The binder in this study covers a patch of loops and short helices, mixing charged and nonpolar side chains, on N-acetyl-gamma-glutamyl-phosphate reductase from Staphylococcus epidermidis. Every structure and binding outcome here comes from prediction, and none is measured.

The target sequence is: MHISIVGITGYTGLELLRLALNHPHVTVSSIHATKEVGVQISDIFPHLKGIFDKEIQVFDSEFIMTHSDLVFFATPSGVAKDLSKNFVKNNFPVIDLSGDHRLSPDVYLKWYKKSPCTVDIQKRFTYGLSEVMNISHRNRFIANPGCYATATELALYPIISNHLIRVDSIIVDAKSGLTGAGKKLNQSSHYVNVNNNYVTYKLNKHQHIPEIVQTLQFFNKSLQNIQFSTSLIPVNRGIVATIYTRLENGVKINQIESTYKDVYKNKPFIRIKDGLPQLNEVIGTNYTDIGFVYNETTGVLTISSVIDNLIKGAAGQAIQNMNLMFNFDETDGLILAPLYI

The starting binder, a 94-residue miniprotein, is: DYEKMLKVKSLEEAEKIAREILAEYNVDFDKLLKESEDEIYGEIDKYDDDDDDYVLLSVDAKDPEDPSIEYTVLAIYNDDGDIYLYVGIDEYEN

Here is the predicted structure of the unmutated complex.
Amino acid sequence: MHISIVGITGYTGLELLRLALNHPHVTVSSIHATKEVGVQISDIFPHLKGIFDKEIQVFDSEFIMTHSDLVFFATPSGVAKDLSKNFVKNNFPVIDLSGDHRLSPDVYLKWYKKSPCTVDIQKRFTYGLSEVMNISHRNRFIANPGCYATATELALYPIISNHLIRVDSIIVDAKSGLTGAGKKLNQSSHYVNVNNNYVTYKLNKHQHIPEIVQTLQFFNKSLQNIQFSTSLIPVNRGIVATIYTRLENGVKINQIESTYKDVYKNKPFIRIKDGLPQLNEVIGTNYTDIGFVYNETTGVLTISSVIDNLIKGAAGQAIQNMNLMFNFDETDGLILAPLYI
Amino acid sequence: DYEKMLKVKSLEEAEKIAREILAEYNVDFDKLLKESEDEIYGEIDKYDDDDDDYVLLSVDAKDPEDPSIEYTVLAIYNDDGDIYLYVGIDEYEN
């Protein structure tokens, strides 16, 4: 099977390439960006020398459809909604890792402040959180979930869908390594500003909020909103989502544990931990590690969910969705030992 | 159907080329741009752009007299000061 990657020079595009090179059934046919067009990728990224080399091409939808079976968009917000139109028109498979196809056009306009795709196009996309949604060979167009959204939704789905918590009590404190902010340099990502620093941003304003609420509300209509804070922390990779909530009346903590284990029993990339997970257990992998502690004194359930933001939170989820769409083993190209350090 | 992506020197050049291309289809680019801008409220959050590209201009519109025709104009800026213009003109079967 042949794939093309649009947005190859970003962190997510490079991670897609790395995972595709480890995939038993996939060949990377072409790579595209607006940066360094006409240059061999190994001349820009020397770590690829001897491993993979292709010339970076300008975007061309007819070329991609002629030379590949699937296109990935690892582009900034506002790009894939425009560049994917010809693929959707021709029913050519798309996995969009941006937020451009996750939401109805009205909600996208409100949260992204950009011209949205049409209703007719958006309706053809399936939200690709594969542990929660049914992804199969019948899906041609995937809206890949956001990274904070992935960690948060996987942590909350079992207990929200089974009505085990008070959905008006949910407080999320999500923390991301700096690669979650992308390669673009700014004051908040400059070394002297992030080393030894902790920056809370977009409090209750992060663009992943509407996709989190939409997804979880589908399984429990009582959910209306969440308290959602996001912070940048001084690591390269990883997300820790720390979630505080209260149990419904009559719910016991052993019901919580059994529910997580039952819901995720056949999900190869979800690990229910005995205790609280750490980032170094998942960095470099497609795993989500989930743990929780109940404080009987305060009546608060604390849930911790950890992922690699570039893998399970982005490229890894996209490859997992590709595997399900094309009837490959769900884990193909995704079994990786963590680096630990 | 029409699709073109090219490197340009500035946003002014991107708008000039888009205007010229759409004029060949009897389409007023400046009208489409104004209508697109009137739909959009607020400012772009600086922490929302995560990659090396930045959207400077985005126009998506249907032809006012033939809704089976759609126009797309996108200008992308990266940190190196390069700007790429994408223009798409698509016809859909009614």

Each trial edits the reference, the best binder so far.

Is this binder improved by E3L/D45E/N78Q? It appears not; predicted binding is far worse. In the reference, binder Glu3 on the first strand hydrogen-bonds to target Ser61, which a leucine side chain cannot do. The other edits lengthen side chains near target Lys202 and Thr34. The variant has no reliable placement, so the cause is uncertain.

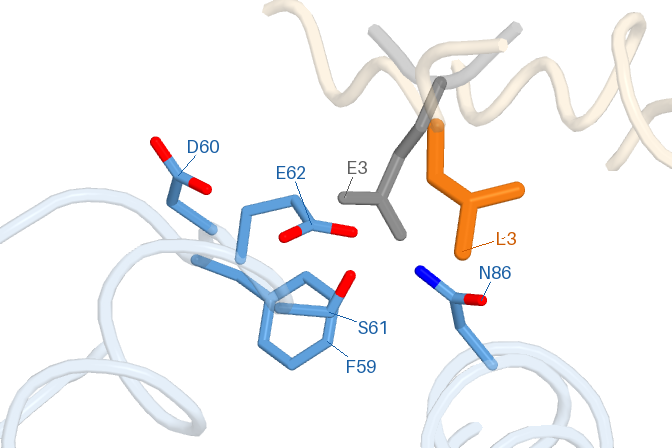
E3L, overlaid on the earlier pose near target Asp60 and Ser61, with the old side chain gray, the new one orange and target residues blue. The close-ups each come from a single predicted structure, whose polar contacts are dashed; a bond that most other predictions lack is treated as absent in the text.

Is the M5I/I40F/Y84S version a better binder than the reference? No, it is predicted to be much poorer, with no dependable pose. Binder Met5 normally rests against target Val58 and Phe59, and binder Tyr84 against target Thr34 and Val37. Branching the first and shrinking the second may spoil that packing, though the peripheral Ile40 also changes.

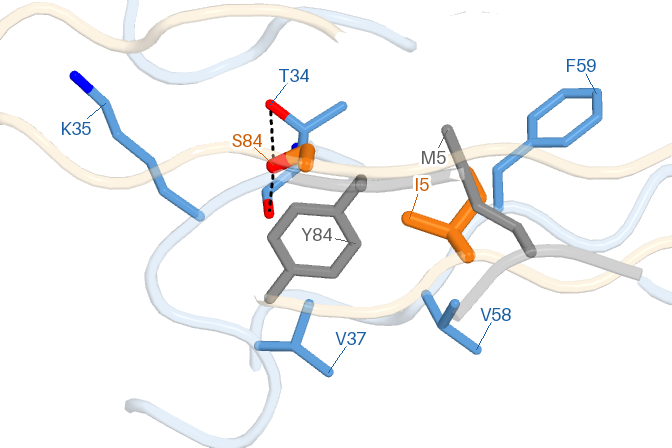
M5I and Y84S with target Thr34, Val37, Val58 and Phe59.

Is M5V/T72D likely to make the binder stickier? No, likely far less sticky, and its position is unresolved. Valine has less reach than methionine. On the third strand, binder Thr72 touches target Asp82 and hydrogen-bonds to Lys85, so aspartate there could bring two negative charges together.

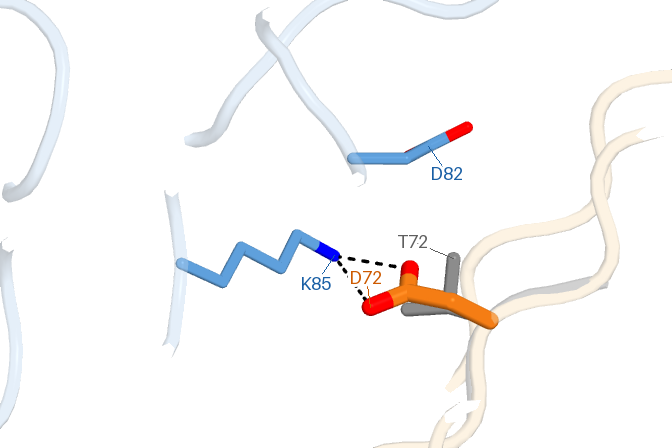
T72D beside target Asp82 and Lys85.

Can the D51H/L74N/D79W variant out-bind the reference? No, it falls far short in the prediction and finds no convincing pose. Asparagine puts a polar group where binder Leu74 meets target Val79, plausibly a poor exchange. The other edits add rings to binder loops near target Pro76 and Lys184.

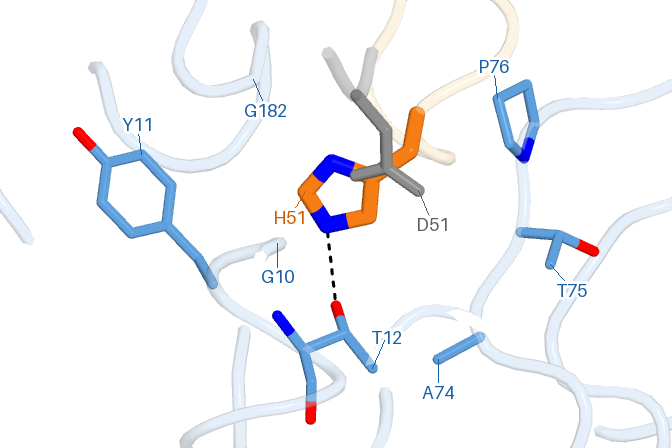
D51H near target Tyr11, Pro76 and Gly182.

Does M5Y/D50N/T72Y at least match the reference? No, it is predicted to fall well below, again without a trustworthy placement. Tyrosines may be too bulky for the spaces that binder Met5 and Thr72 occupy. Binder Asp50, which loses its charge, only grazes the target.

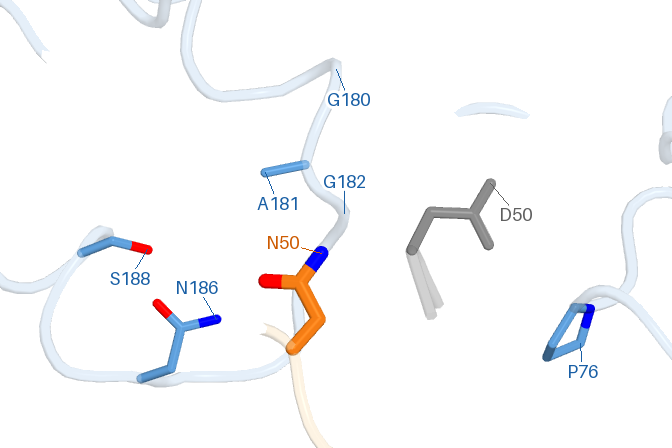
D50N, overlaid on the earlier pose near target Pro76, Ala181 and Gly182.

Is the binder improved by D51A/Y84W? It appears so; predicted binding is better, and this becomes the reference. On the fourth strand, binder Trp84 keeps tyrosine's hydrogen bond to the target Thr34 backbone and its packing on Thr34 and Val37, while also reaching Val58. Binder Ala51 gives up contact with target Pro76. The broader ring may help, but the edits share the credit.

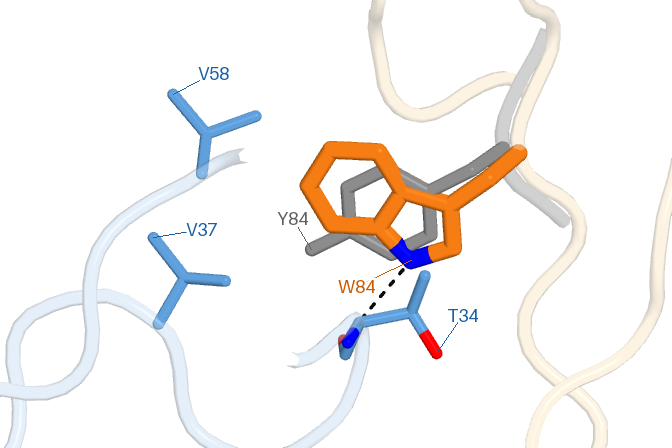
Y84W with target Thr34, Val37 and Val58.

Does Y47P/S58Q/Y86F make a better binder? No, a poorer one is predicted. On the second strand, binder Gln58 trades serine's hydrogen bond to target Lys81 for bonds to Asp82 and the backbones of Gly78 and Ser115. Binder Phe86 retains tyrosine's packing on target Phe59 and Leu83, and binder position 47 has no steady contact either way. Contacts with target Leu109 and Lys113 disappear, but the cause of the decline is unclear.

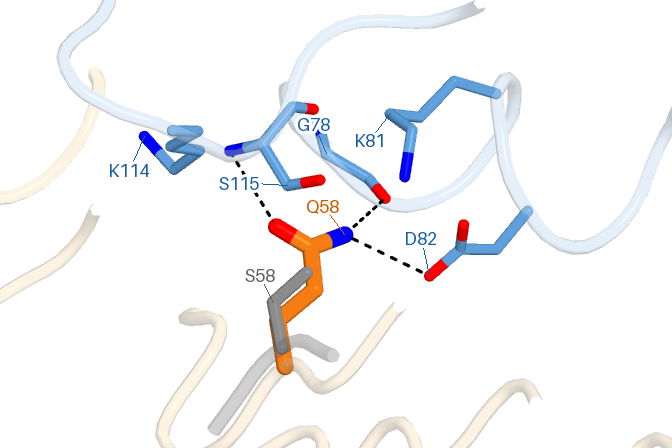
S58Q among target Gly78, Lys81, Asp82 and Ser115.

Is D53V/V55D/T72N likely to make it stickier? No, likely much less so. The salt bridge to target Lys114 passes from binder position 53 to 55, which stops packing on target Gly78. Binder Asn72 still bonds to target Lys85 but leaves Asp82, and binder Asp60 loses its bond to target Ser115. Relocating the charge apparently fails to offset these losses.

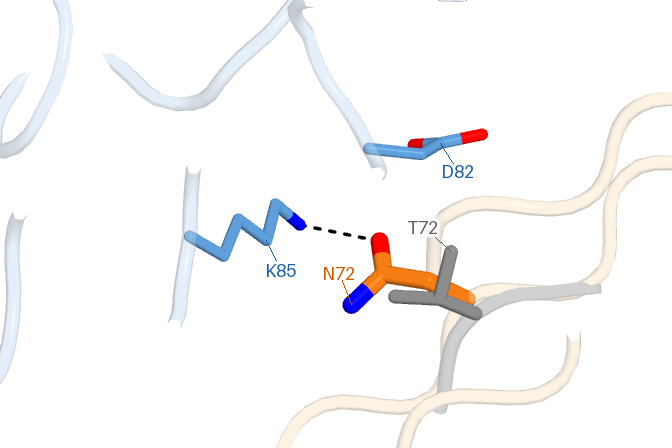
T72N beside target Asp82 and Lys85.

Can S58Q/E91N/Y92W out-bind the reference? Yes, it is predicted to, and it takes over as the reference. Binder Gln58 forms the same hydrogen bonds as before, suggesting that its companions caused the earlier decline. Near the binder's end, Trp92 spreads across target Lys85, Lys89 and Ile121, where tyrosine touched only Lys89; lysine's long carbon chain suits a flat ring. Binder Asn91 preserves a backbone bond to target Lys89.

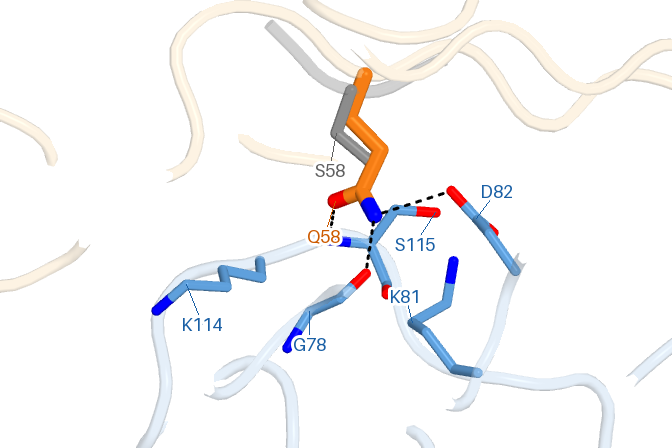
S58Q with target Gly78, Asp82, Lys114 and Ser115.

Is D1Y/E3R/D79N at least as good as the reference? No, it is modelled as far worse and docks differently. Binder Tyr1 loses aspartate's salt bridge to target Lys89, while binder Arg3 abandons target Ser61 and Asn86 and pairs with Asp106. Binder Asn79 makes no lasting contact. The two acids at the start of the chain may help fix the binder's orientation.

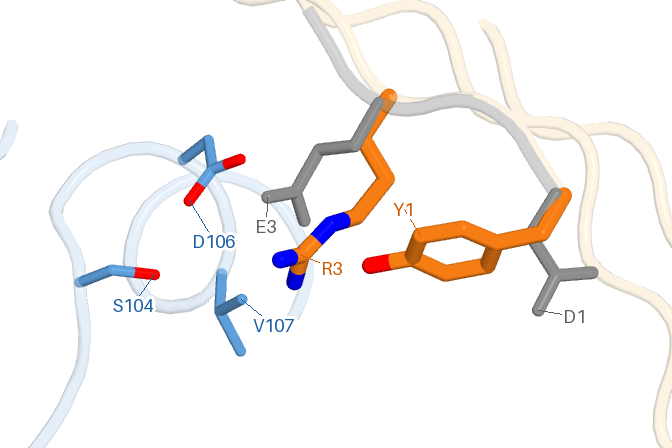
E3R and D1Y near target Ser104, Asp106 and Val107, with the old binder overlaid on the new pose.

Is the binder improved by I44P/I76L/D90L? It appears so; predicted binding improves, and all three edits enter the reference. Binder Leu90 packs against target Lys85 and Asn86, where aspartate only brushed the surface, so added nonpolar contact is a plausible contributor. Binder Leu76 stays on target Val79. Binder Pro44 has no steady contact, although nearby Tyr47 gains a backbone bond to target Lys113.

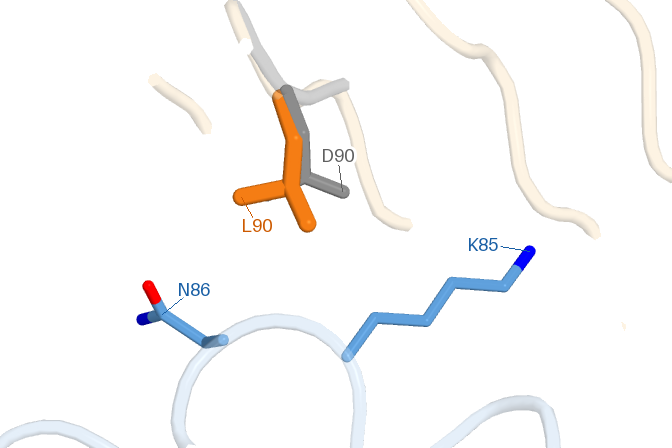
D90L beside target Lys85 and Asn86.

Is the D38G/D45E version the better binder? No, the two are predicted to be on par, and the reference stays. Neither binder position, in the second helix and a following loop, holds the target steadily before or after. Contacts gained elsewhere with target Gly182 and Lys183 may balance those lost, including ones with Pro76 and Lys113.

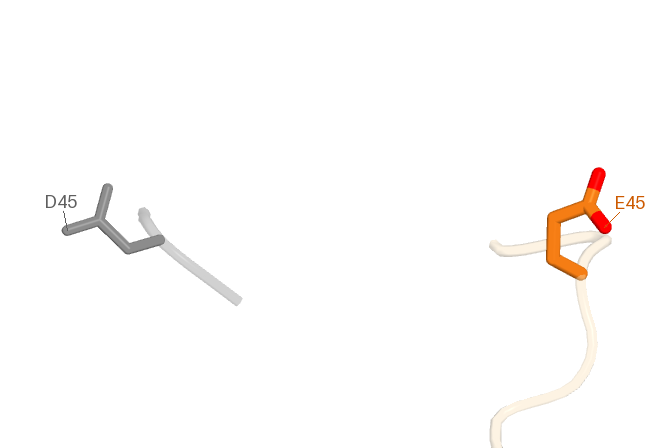
D45E, with the old binder overlaid on the new pose and no target residue close enough to draw.

Is W84Y/Y86F likely to make the binder stickier? No, binding is likely about unchanged, so neither edit is kept. The pose shifts, and binder Tyr84 touches target Thr34, Val37 and Val58 but lacks tryptophan's hydrogen bond. Binder Phe86 stays on target Phe59 and Leu83. In this setting, tryptophan seems dispensable.

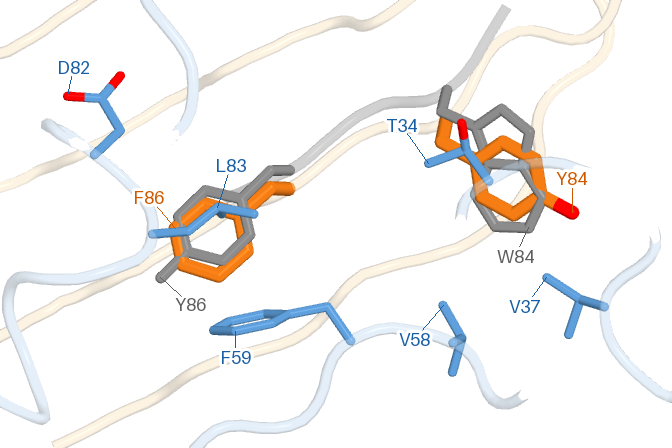
W84Y and Y86F with target Thr34, Val37, Val58, Phe59 and Leu83.

Can E24K/K46D/Y86F out-bind the reference? No, it is predicted to fall far short. Binder Lys24, in the first helix, has no steady contact, while binder Asp46 meets target Asn186 in a shifted pose. Binder Phe86 loses target Phe59, and binder Asp1 and Glu3 lose bonds to target Lys89 and Ser61. The charge reversals may contribute, since Y86F was part of a tie.

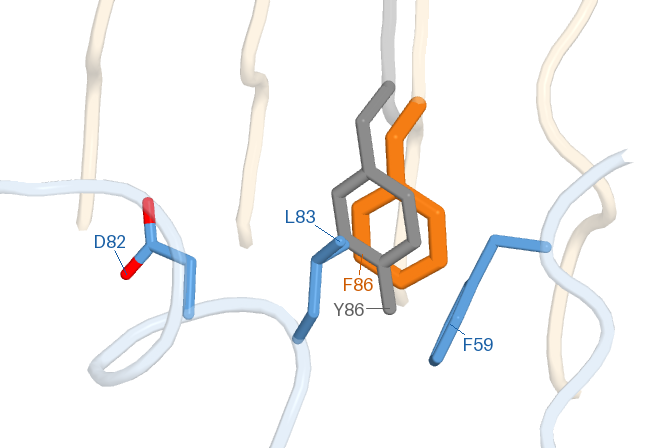
Y86F near target Phe59, Asp82 and Leu83.

Does E70Q/L74Y match or surpass the reference? No, its predicted binding is far weaker. Neutral binder Gln70 cannot keep glutamate's salt bridge to target Lys85. Binder Tyr74 merely skims target Val79, against which leucine packed, and the pose shifts. Lost charge pairing and an oversized ring could both be responsible.

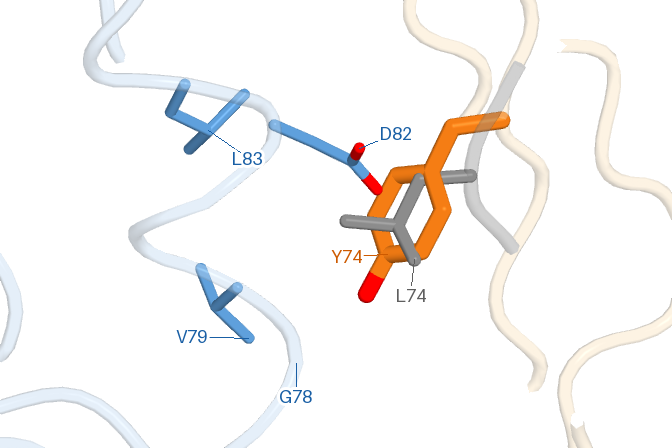
L74Y near target Gly78, Val79 and Asp82.

Is the binder improved by E24K/Y86F/E93A? It appears not; predicted binding worsens. Binder Phe86 keeps its packing, and binder positions 24 and 93 have no steady contact before or after. Elsewhere, contacts with target Lys113, Lys114 and Ser115 are lost. Making the binder less negative might matter beside these lysines, but the edited residues' contacts do not explain the result.

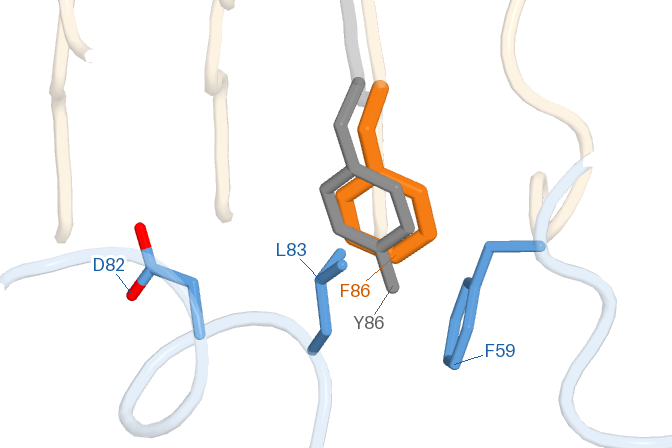
Y86F with target Phe59 and Leu83.

Does A51R/E70D/D80E make a better binder? No, it is predicted to be on par, leaving the reference in place. Binder Asp70 keeps the salt bridge to target Lys85, suggesting that charge matters more than length there. Binder Glu80 packs on target Lys35 and Glu36 but loses its salt bridge to Lys35. Binder Arg51 finds no stable partner.

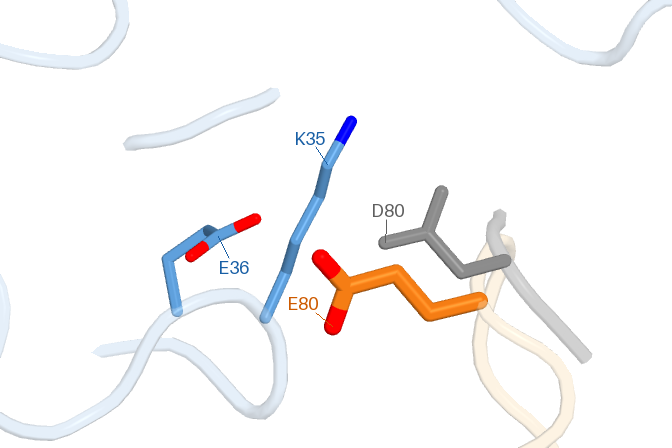
D80E beside target Lys35 and Glu36.

The best design overall carries I44P/D51A/S58Q/I76L/Y84W/D90L/E91N/Y92W. It is predicted to bind far better than the start, with a confidently modelled interface.

Its sequence is: DYEKMLKVKSLEEAEKIAREILAEYNVDFDKLLKESEDEIYGEPDKYDDDADDYVLLQVDAKDPEDPSIEYTVLALYNDDGDIWLYVGILNWEN

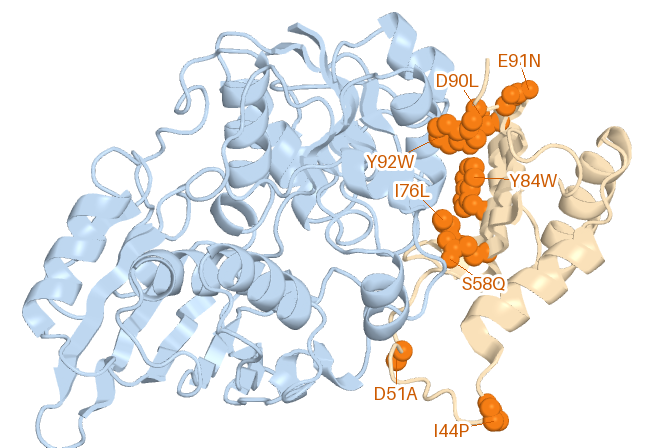
The whole final complex, with the target pale blue, the binder pale orange and side chains that differ from the start as orange spheres.

Because edits came in groups, the lessons for single positions are inferences. The predictions favor a binder whose strands lay nonpolar side chains on the target: Met5 on Val58 and Phe59, leucines at 74 and 76 on Val79, and aromatic rings at 84 and 86 over Thr34, Val37, Phe59 and Leu83. They also favor Leu90 and Trp92 against the target helix bearing Lys85 and Lys89.

Around this packing, the favored binder has acids at 1, 53, 60 and 70 facing target lysines. Its Glu3 bonds to target Ser61, its Gln58 to Gly78, Asp82 and Ser115, and its Thr72 to Lys85.

The predictions argue against replacing binder Met5 or Thr72, putting polar or bulky residues at 74, shrinking the ring at 84 to serine, and removing the acids at 1, 3 or 70. Every variant with such a change fares far worse in the models.